Q: The target is small ribosomal subunit protein bS16 from Gammaproteobacteria: MLKIRLSRLGRKKRPFYRVIVTNNLNSRDGKFIEKIGFFDPLKSKKSGIQLNIKRLNHWINFGAKVSKRVSYIIKRNISKDINEK

The starting binder is a nanobody, numbered sequentially along its chain: QVQLVESGGGLVQAGGSLRLSCAASGFTQLVLKEGWYRQAPGKEREFVAAIDTGDGSTYYADSVKGRFTISRDNAKNTVYLQMNSLKPEDTAVYYCAVEALGDGSSLSSKYYWGQGTQVTVSS

Predicted complex (target, then binder):
């Protein structure tokens, strides 16, 4: 089953994540199909995320399931007007 | 090609119930939220309810809380709005809406709208 998930990097008090496409649940061993982005949880919105949207949508079209954490990060970082209408 | 097909609208007496359905197809992007908006004659389109596709969280306008329930059938890619205890003030065209991730180079979203289904609540 194709999944798009976070893969933790960095050190204990300075976490940093890759956004990866994988065929299995064991992504910690570096077994993944493609790295499509990064997420730094300690940085503010736009500066903390990098995502190749075309590759993301490509894998979605091929049936990849996006993890809850990746979905949340994407939603939180979408550009919107300051006034929430 | 993206398609949103609404059904379930109609005429009902005050205090009655209706269930709206929205079948979604053709999305190649990540769908972020699905929901319902409504527009009464002479008024601006207003938010009614939404469901988050990632964690299933639901959101409601204050005017419909406790009366309306949004739900989703993931297998059918269909969103439902159960409307109970309907009031004449609920009379409007109800639109299915889907927020999906855009296809540009930056993080942005696009909204897709159905054609609308009329709900008329008589006193």
């Amino acid at each position: 089953m194709l999944k798009i998930r976070l893969s933790r990097l960095g050190r204990k008090k300075r976490p940093f994540y890759r956004v990866i496409v994988t065929n299995n649940l064991n992504s910690r061993d570096g077994k993944f199909i493609e790295k499509i982005g990064f997420f730094d949880p300690l940085k503010s919105k736009k500066s903390g995320i990098q995502l190749n949207i075309k590759r993301l949508n490509h894998w979605i079209n091929f049936g990849a399931k996006v993890s809850k954490r990746v979905s949340y990060i994407i939603k939180r970082n979408i550009s919107k007007d300051i006034n929430e209408k | 090609q993206v398609q949103l097909v609404e059904s379930g609208g109609g005429l009902v007496q005050a205090g009655g119930s209706l269930r709206l359905s929205c079948a979604a197809s053709g999305f190649t992007q990540l769908v972020l939220k699905e929901g319902w908006y409504r527009q009464a004659p002479g008024k601006e389109r207003e938010f009614v309810a939404a469901i988050d596709t990632g964690d299933g969280s639901t959101y409601y306008a204050d005017s419909v809380k406790g009366r309306f329930t949004i739900s989703r059938d993931n297998a059918k890619n269909t969103v439902y709005l159960q409307m109970n205890s309907l009031k004449p003030e609920d009379t409007a065209v109800y639109y299915c809406a889907v927020e999906a991730l855009g296809d540009g180079s930056s993080l942005s979203s696009k909204y897709y709208w159905g054609q609308g289904t009329q709900v008329t609540v008589s006193s």

Where does it sit?

A: All structures and outcomes here are predictions from modelled interfaces, not measurements. In CDR1, Leu30 rests against target Ile60, Val66 and Ile74. In CDR3, Leu101 and Leu107 cover target Ile53. Beside this largely helical, hydrophobic surface, CDR2's Asp52 forms a salt bridge with target Lys75. This design is the first incumbent.

Q: True or false: T53V+G104Y+L107Y binds less tightly than the incumbent.

A: True, as predicted. Binder Leu107 originally fits against target Ile49, Ile53 and Asn77, while the other two positions only graze the surface. Tyrosine may be too bulky, but the variant has no reliable pose to confirm that.

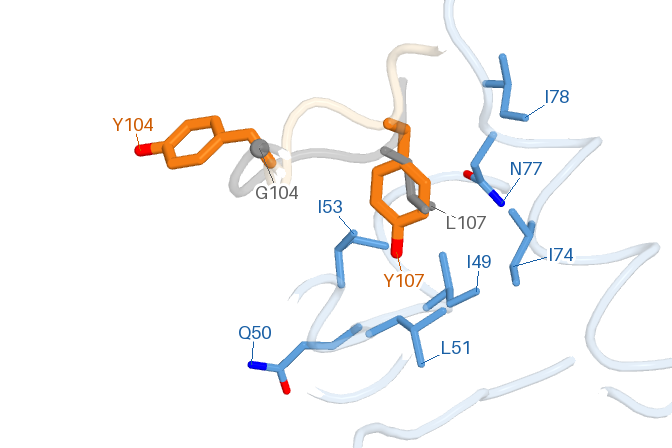
L107Y and G104Y near target Ile49, Ile53 and Asn77, with old side chains gray, new ones orange and target residues blue. The close-ups each come from a single predicted structure, whose polar contacts are dashed; the text follows the consensus of the predictions, so the two can differ.

Q: Would the binder bind better or worse after T28V+L30R+L32P?

A: Far worse, the prediction says, with no dependable placement. These CDR1 positions originally meet target Asn61, the hydrophobic patch and Lys75, respectively. Arginine could bury a charge, and proline could distort the backbone that hydrogen-bonds to Lys75.

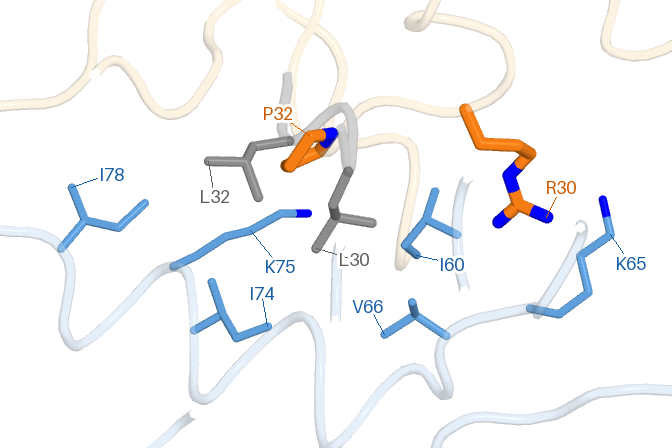
L30R and L32P laid onto the earlier pose, near target Ile60, Val66, Ile74 and Lys75.

Q: Would G54P+S105G+S109A outcompete the incumbent?

A: Plausibly not; they look evenly matched in the model. CDR2's Pro54 gains packing against target Lys68, Ser71 and Tyr72, but binder position 109 eases off target Ile78, and binder Leu32 off target Lys75. These shifts may cancel.

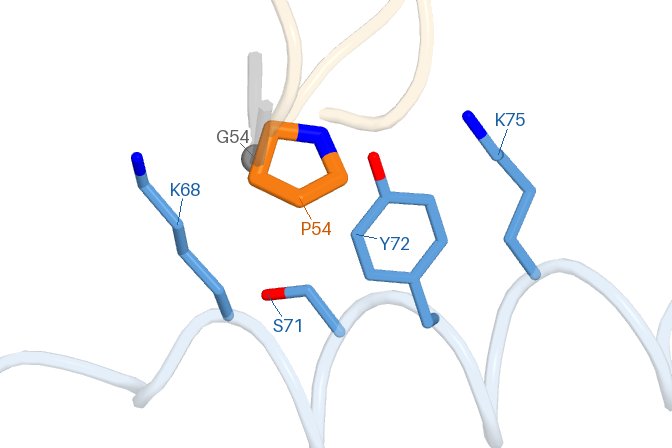
G54P beside target Lys68, Ser71 and Tyr72.

Q: Would you keep L101V+S105V+S106Y or drop it?

A: Either way; predicted binding doesn't shift, so the incumbent stays. In CDR3, Val101 trades target Ile53 for Leu56, another hydrophobic partner, while positions 105 and 106 still only brush Ile53.

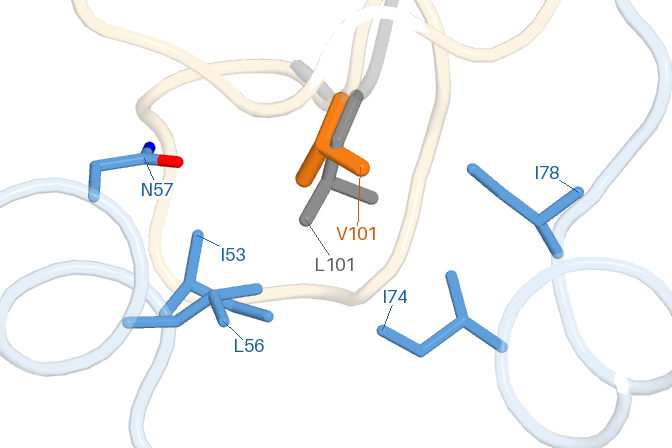
L101V near target Ile53 and Leu56.

Q: Would S105N make the binder better?

A: Probably not; predicted binding looks unchanged. Serine skims target Ile53, and the longer asparagine also reaches Lys54 without engaging either firmly.

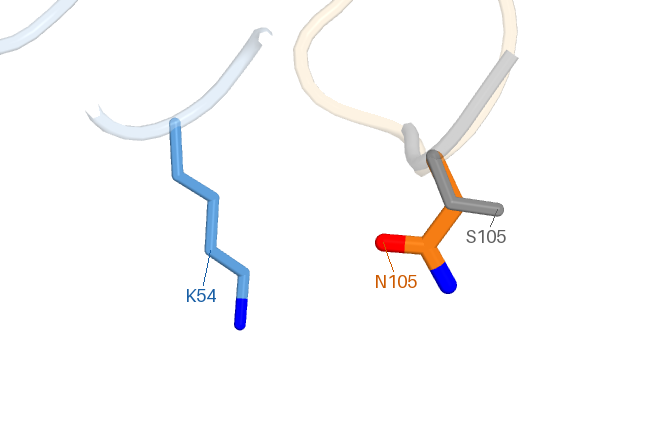
S105N beside target Lys54.

Q: Could L30D+G102A+S109P cost the binder some grip?

A: Yes, the predicted grip loosens greatly, leaving no clear pose. Aspartate would put charge against target Ile60, Val66 and Ile74. The other mutations might disturb binder Gly102's backbone hydrogen bond to target Asn57 and binder Ser109's contact with target Ile78.

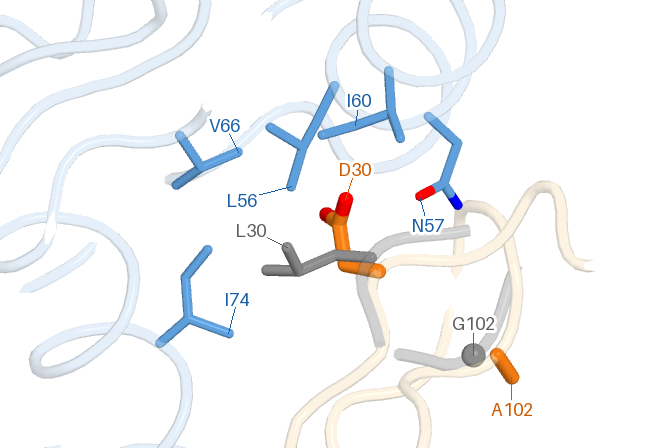
L30D and G102A laid onto the earlier pose, near target Asn57, Ile60, Val66 and Ile74.

Q: True or false: T28D+L32R+S109R binds less tightly than the incumbent.

A: True, far less tightly by prediction. Neutral residues lying against target Asn61, Lys75 and Ile78 all become charged. Binder Arg32 might repel target Lys75, though the pose is too uncertain to tell.

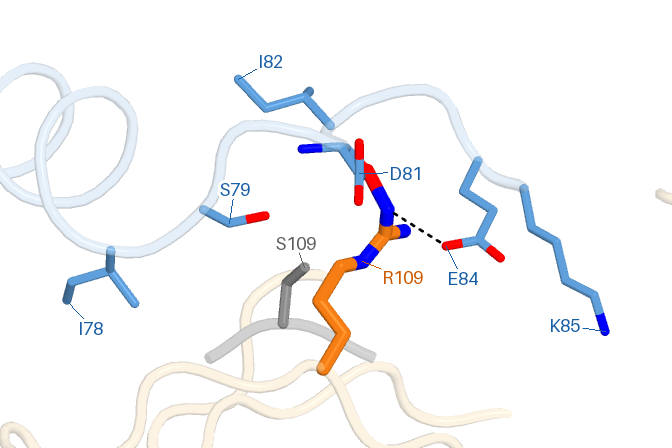
S109R near target Ile78, Asp81 and Glu84.

Q: Is binding better or worse after L30P+G104R+L107W?

A: Much worse, apparently, and the model finds no convincing pose. Two leucines that cover the target's hydrophobic surface go at once. Proline may bend CDR1, and tryptophan may crowd target Ile49 and Ile53.

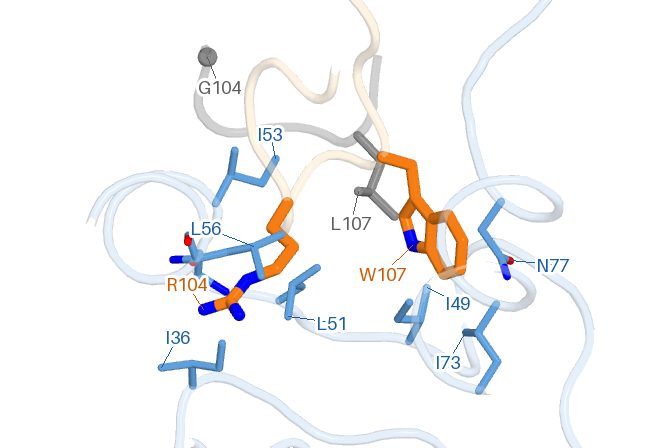
L107W and G104R laid onto the earlier pose, near target Ile49, Ile53 and Asn77.

Q: Would G54V alone outcompete the incumbent?

A: Plausibly not; their computed binding is similar. Valine settles against target Ser71, which glycine hardly reaches, but binder Leu32 loses its backbone hydrogen bond to target Lys75, perhaps offsetting the gain.

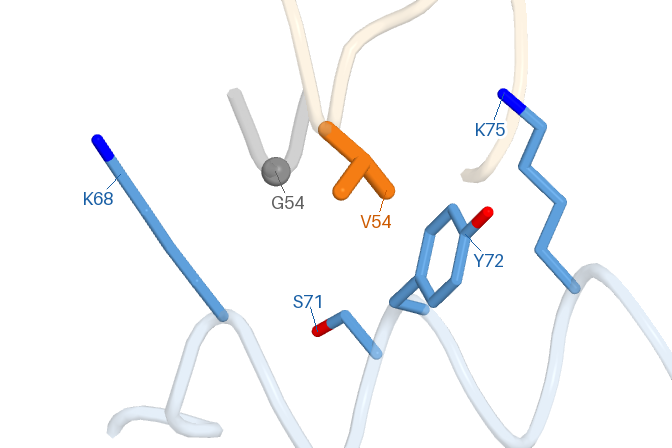
G54V beside target Ser71 and Lys75.

Q: Keep or drop L30G+L32I+L101E?

A: Drop it; predicted binding suffers badly, with no trustworthy pose. Glycine removes the side chain covering target Ile60, Val66 and Ile74, and glutamate brings charge to a position facing target Ile53. Either could hurt, as could the altered branching at binder position 32.

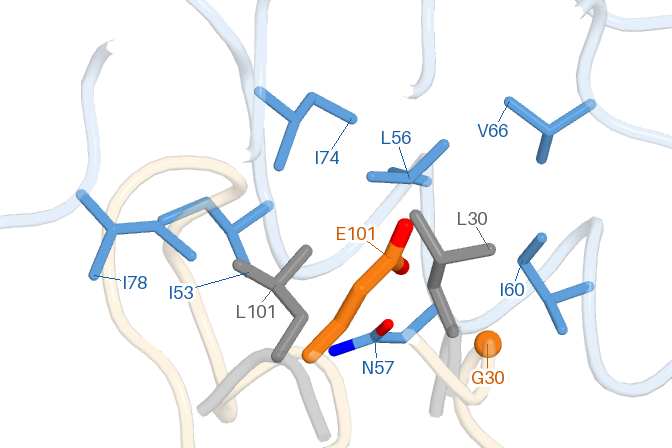
L101E and L30G laid onto the earlier pose, near target Ile53, Ile60 and Val66.

Q: Would L32Q+L101F+S106T improve the binder?

A: Probably not; it looks far worse in the model. The binder gives up leucines touching target Lys75 and Ile53. Glutamine may be too polar or phenylalanine too large, but without a settled pose the cause stays open.

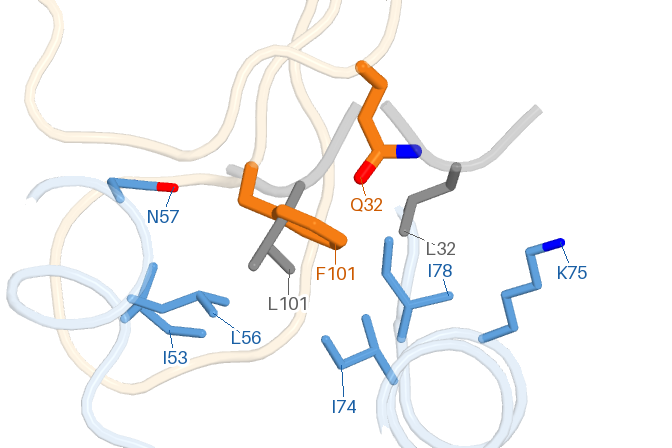
L101F and L32Q near target Ile53, Lys75 and Ile78.

Q: Could S108Q loosen the grip?

A: No, the expected grip stays as before. This CDR3 position only grazes target Ile78, and glutamine adds just a glancing contact with Asp81.

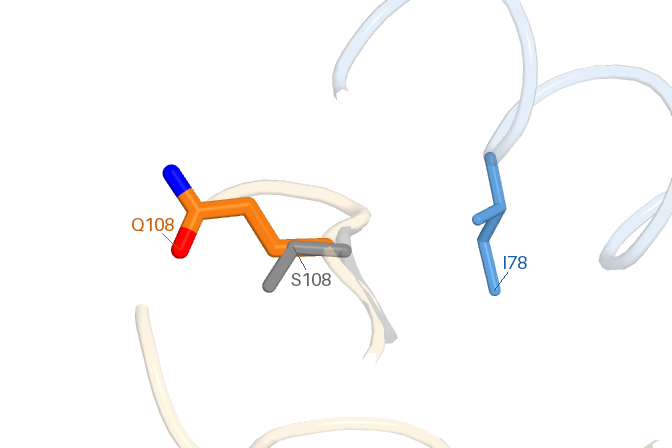
S108Q beside target Ile78.

Q: True or false: D52G+G102S+L107I binds less tightly than the incumbent.

A: True, by prediction, and its placement is uncertain. Glycine cannot keep the salt bridge to target Lys75. The CDR3 mutations may also upset the hydrogen bond to target Asn57 and the fit against Ile49 and Ile53.

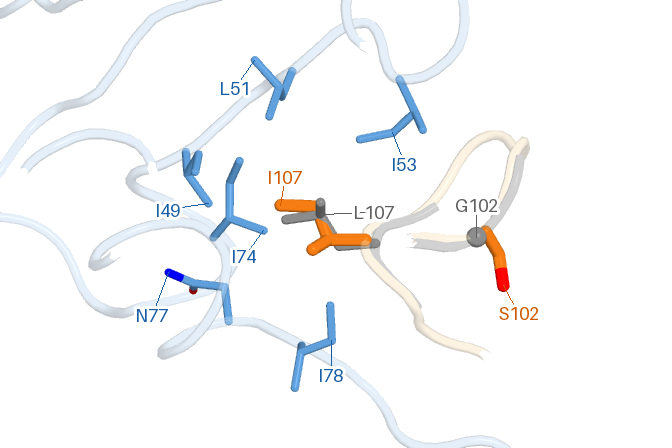
L107I and G102S near target Ile49, Ile53 and Asn77.

Q: Would binding be better or worse after G54V+D103P+S105N?

A: Better, as modelled, and this becomes the incumbent. Binder Val54 presses against target Lys68 and Ser71, while binder Asn105 now lies against target Lys54 and hydrogen-bonds to its backbone. Binder Leu30 gains a backbone hydrogen bond to target Asn57 as binder Leu32 loses its own to target Lys75.

G54V and S105N are each neutral alone, so the gain needs either D103P or the combination. The proline makes little contact but might shape CDR3 to present the asparagine.

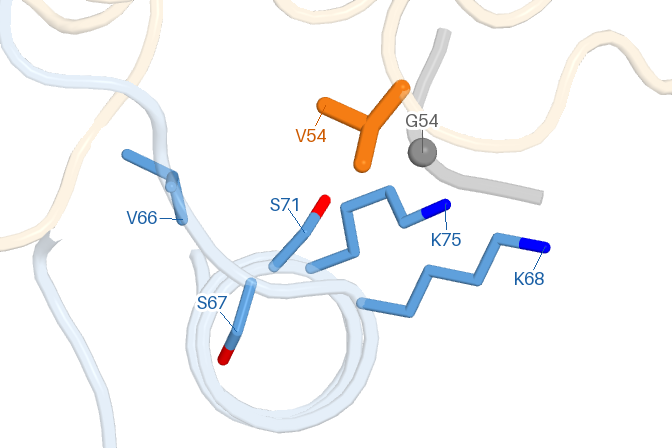
G54V beside target Lys68 and Ser71.

Q: Would K33R+D52Y+L101I outcompete this new incumbent?

A: Yes, the prediction suggests so, and all three carry forward. The pose shifts. Binder Lys33 has no steady partner, whereas Arg33 hydrogen-bonds to the backbone of target Lys80 and leans on Ile82. Binder Tyr52 replaces the salt bridge with packing against target Lys75 and Ser79, and binder position 101 moves from target Ile78, its partner in the incumbent, to Ile53.

Framework Tyr37 and Phe47 also engage target Ile82, although CDR1 loses some contacts with target Asn57 and Asn61. The new hold on the target's C-terminal loop plausibly outweighs that loss, but no single mutation can take the credit.

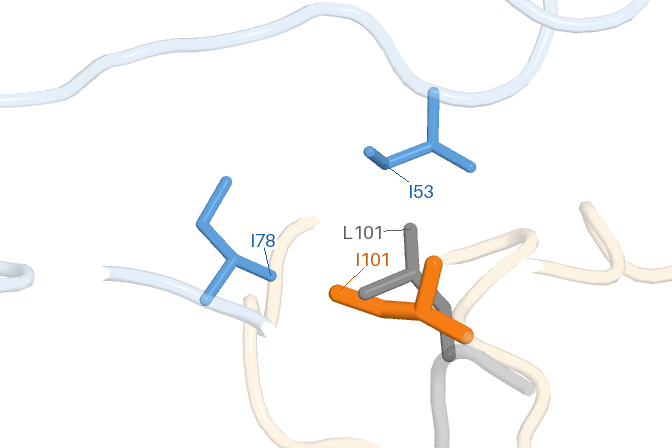
L101I near target Ile53 and Ile78, with the old binder laid onto the new pose.

Q: Would you keep or drop S108Q on this background?

A: Either way; computed binding holds steady, so serine stays. Both side chains merely skim target Lys46.

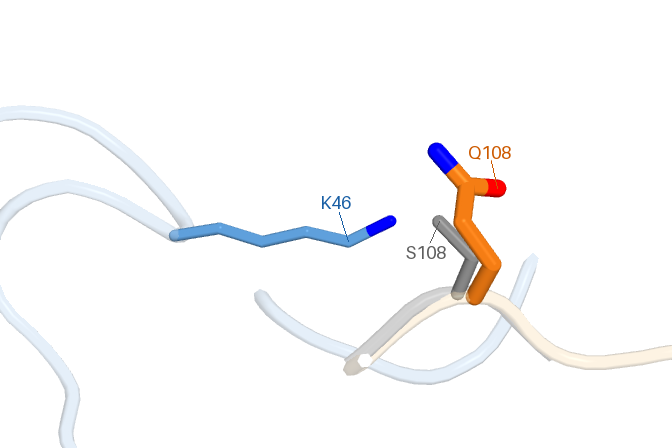
S108Q beside target Lys46.

Q: Would G104S make the binder better?

A: Probably, yes; predicted binding improves, and it is kept. Serine, like glycine, hardly touches target Ile53, so the effect seems indirect, perhaps through loop shape. Binder Pro103 now rests on target Lys54, and binder Asn105 meets target Asn52 and hydrogen-bonds to the backbone of Ile53. Binder Leu107 loses its packing on that isoleucine.

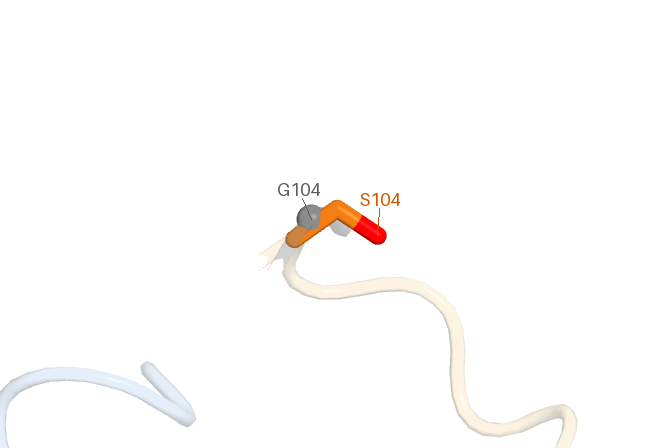
G104S, with no target residue close enough to be drawn.

Q: Which design is best overall?

A: The one carrying K33R+D52Y+G54V+L101I+D103P+G104S+S105N, with a confidently modelled interface and far better predicted binding than the start: QVQLVESGGGLVQAGGSLRLSCAASGFTQLVLREGWYRQAPGKEREFVAAIYTVDGSTYYADSVKGRFTISRDNAKNTVYLQMNSLKPEDTAVYYCAVEAIGPSNSLSSKYYWGQGTQVTVSS

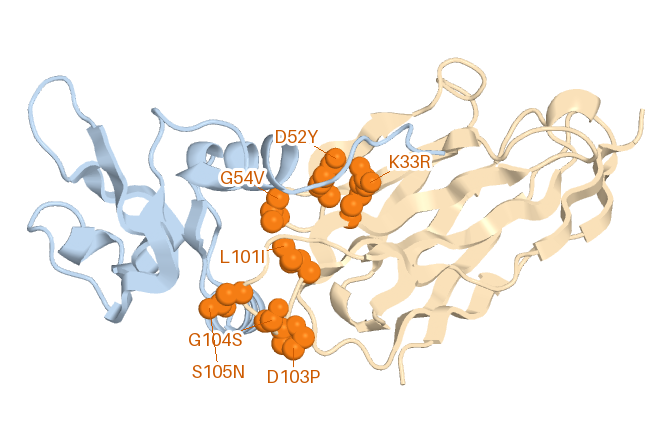
The final complex, with the target pale blue, the binder pale orange and side chains that differ from the start as orange spheres.

Q: What does this target want from a binder?

A: The predictions favor aliphatic side chains on its hydrophobic surface: binder Leu30 on target Leu56, Ile101 on target Ile53, Leu107 on target Ile49 and Leu51, and Val54 on target Ser71 and Ile74. In CDR3, they favor Pro103, Ser104 and Asn105 together, with the asparagine bonding to the target's backbone.

They also favor a hold on the C-terminal loop. Binder Arg33, Tyr37 and Glu99 hydrogen-bond to its backbone, while the binder's aromatic Phe47 and Tyr59 lie against target Ile82. Target Lys75 takes packing from binder Tyr52 and a salt bridge from binder Asp55.

They argue against charge, proline or glycine at binder position 30, and for caution in replacing binder Leu32, Gly102 or Leu107. Every large predicted loss involves Leu30 or Leu32, though always alongside other mutations, so the individual blame remains an inference.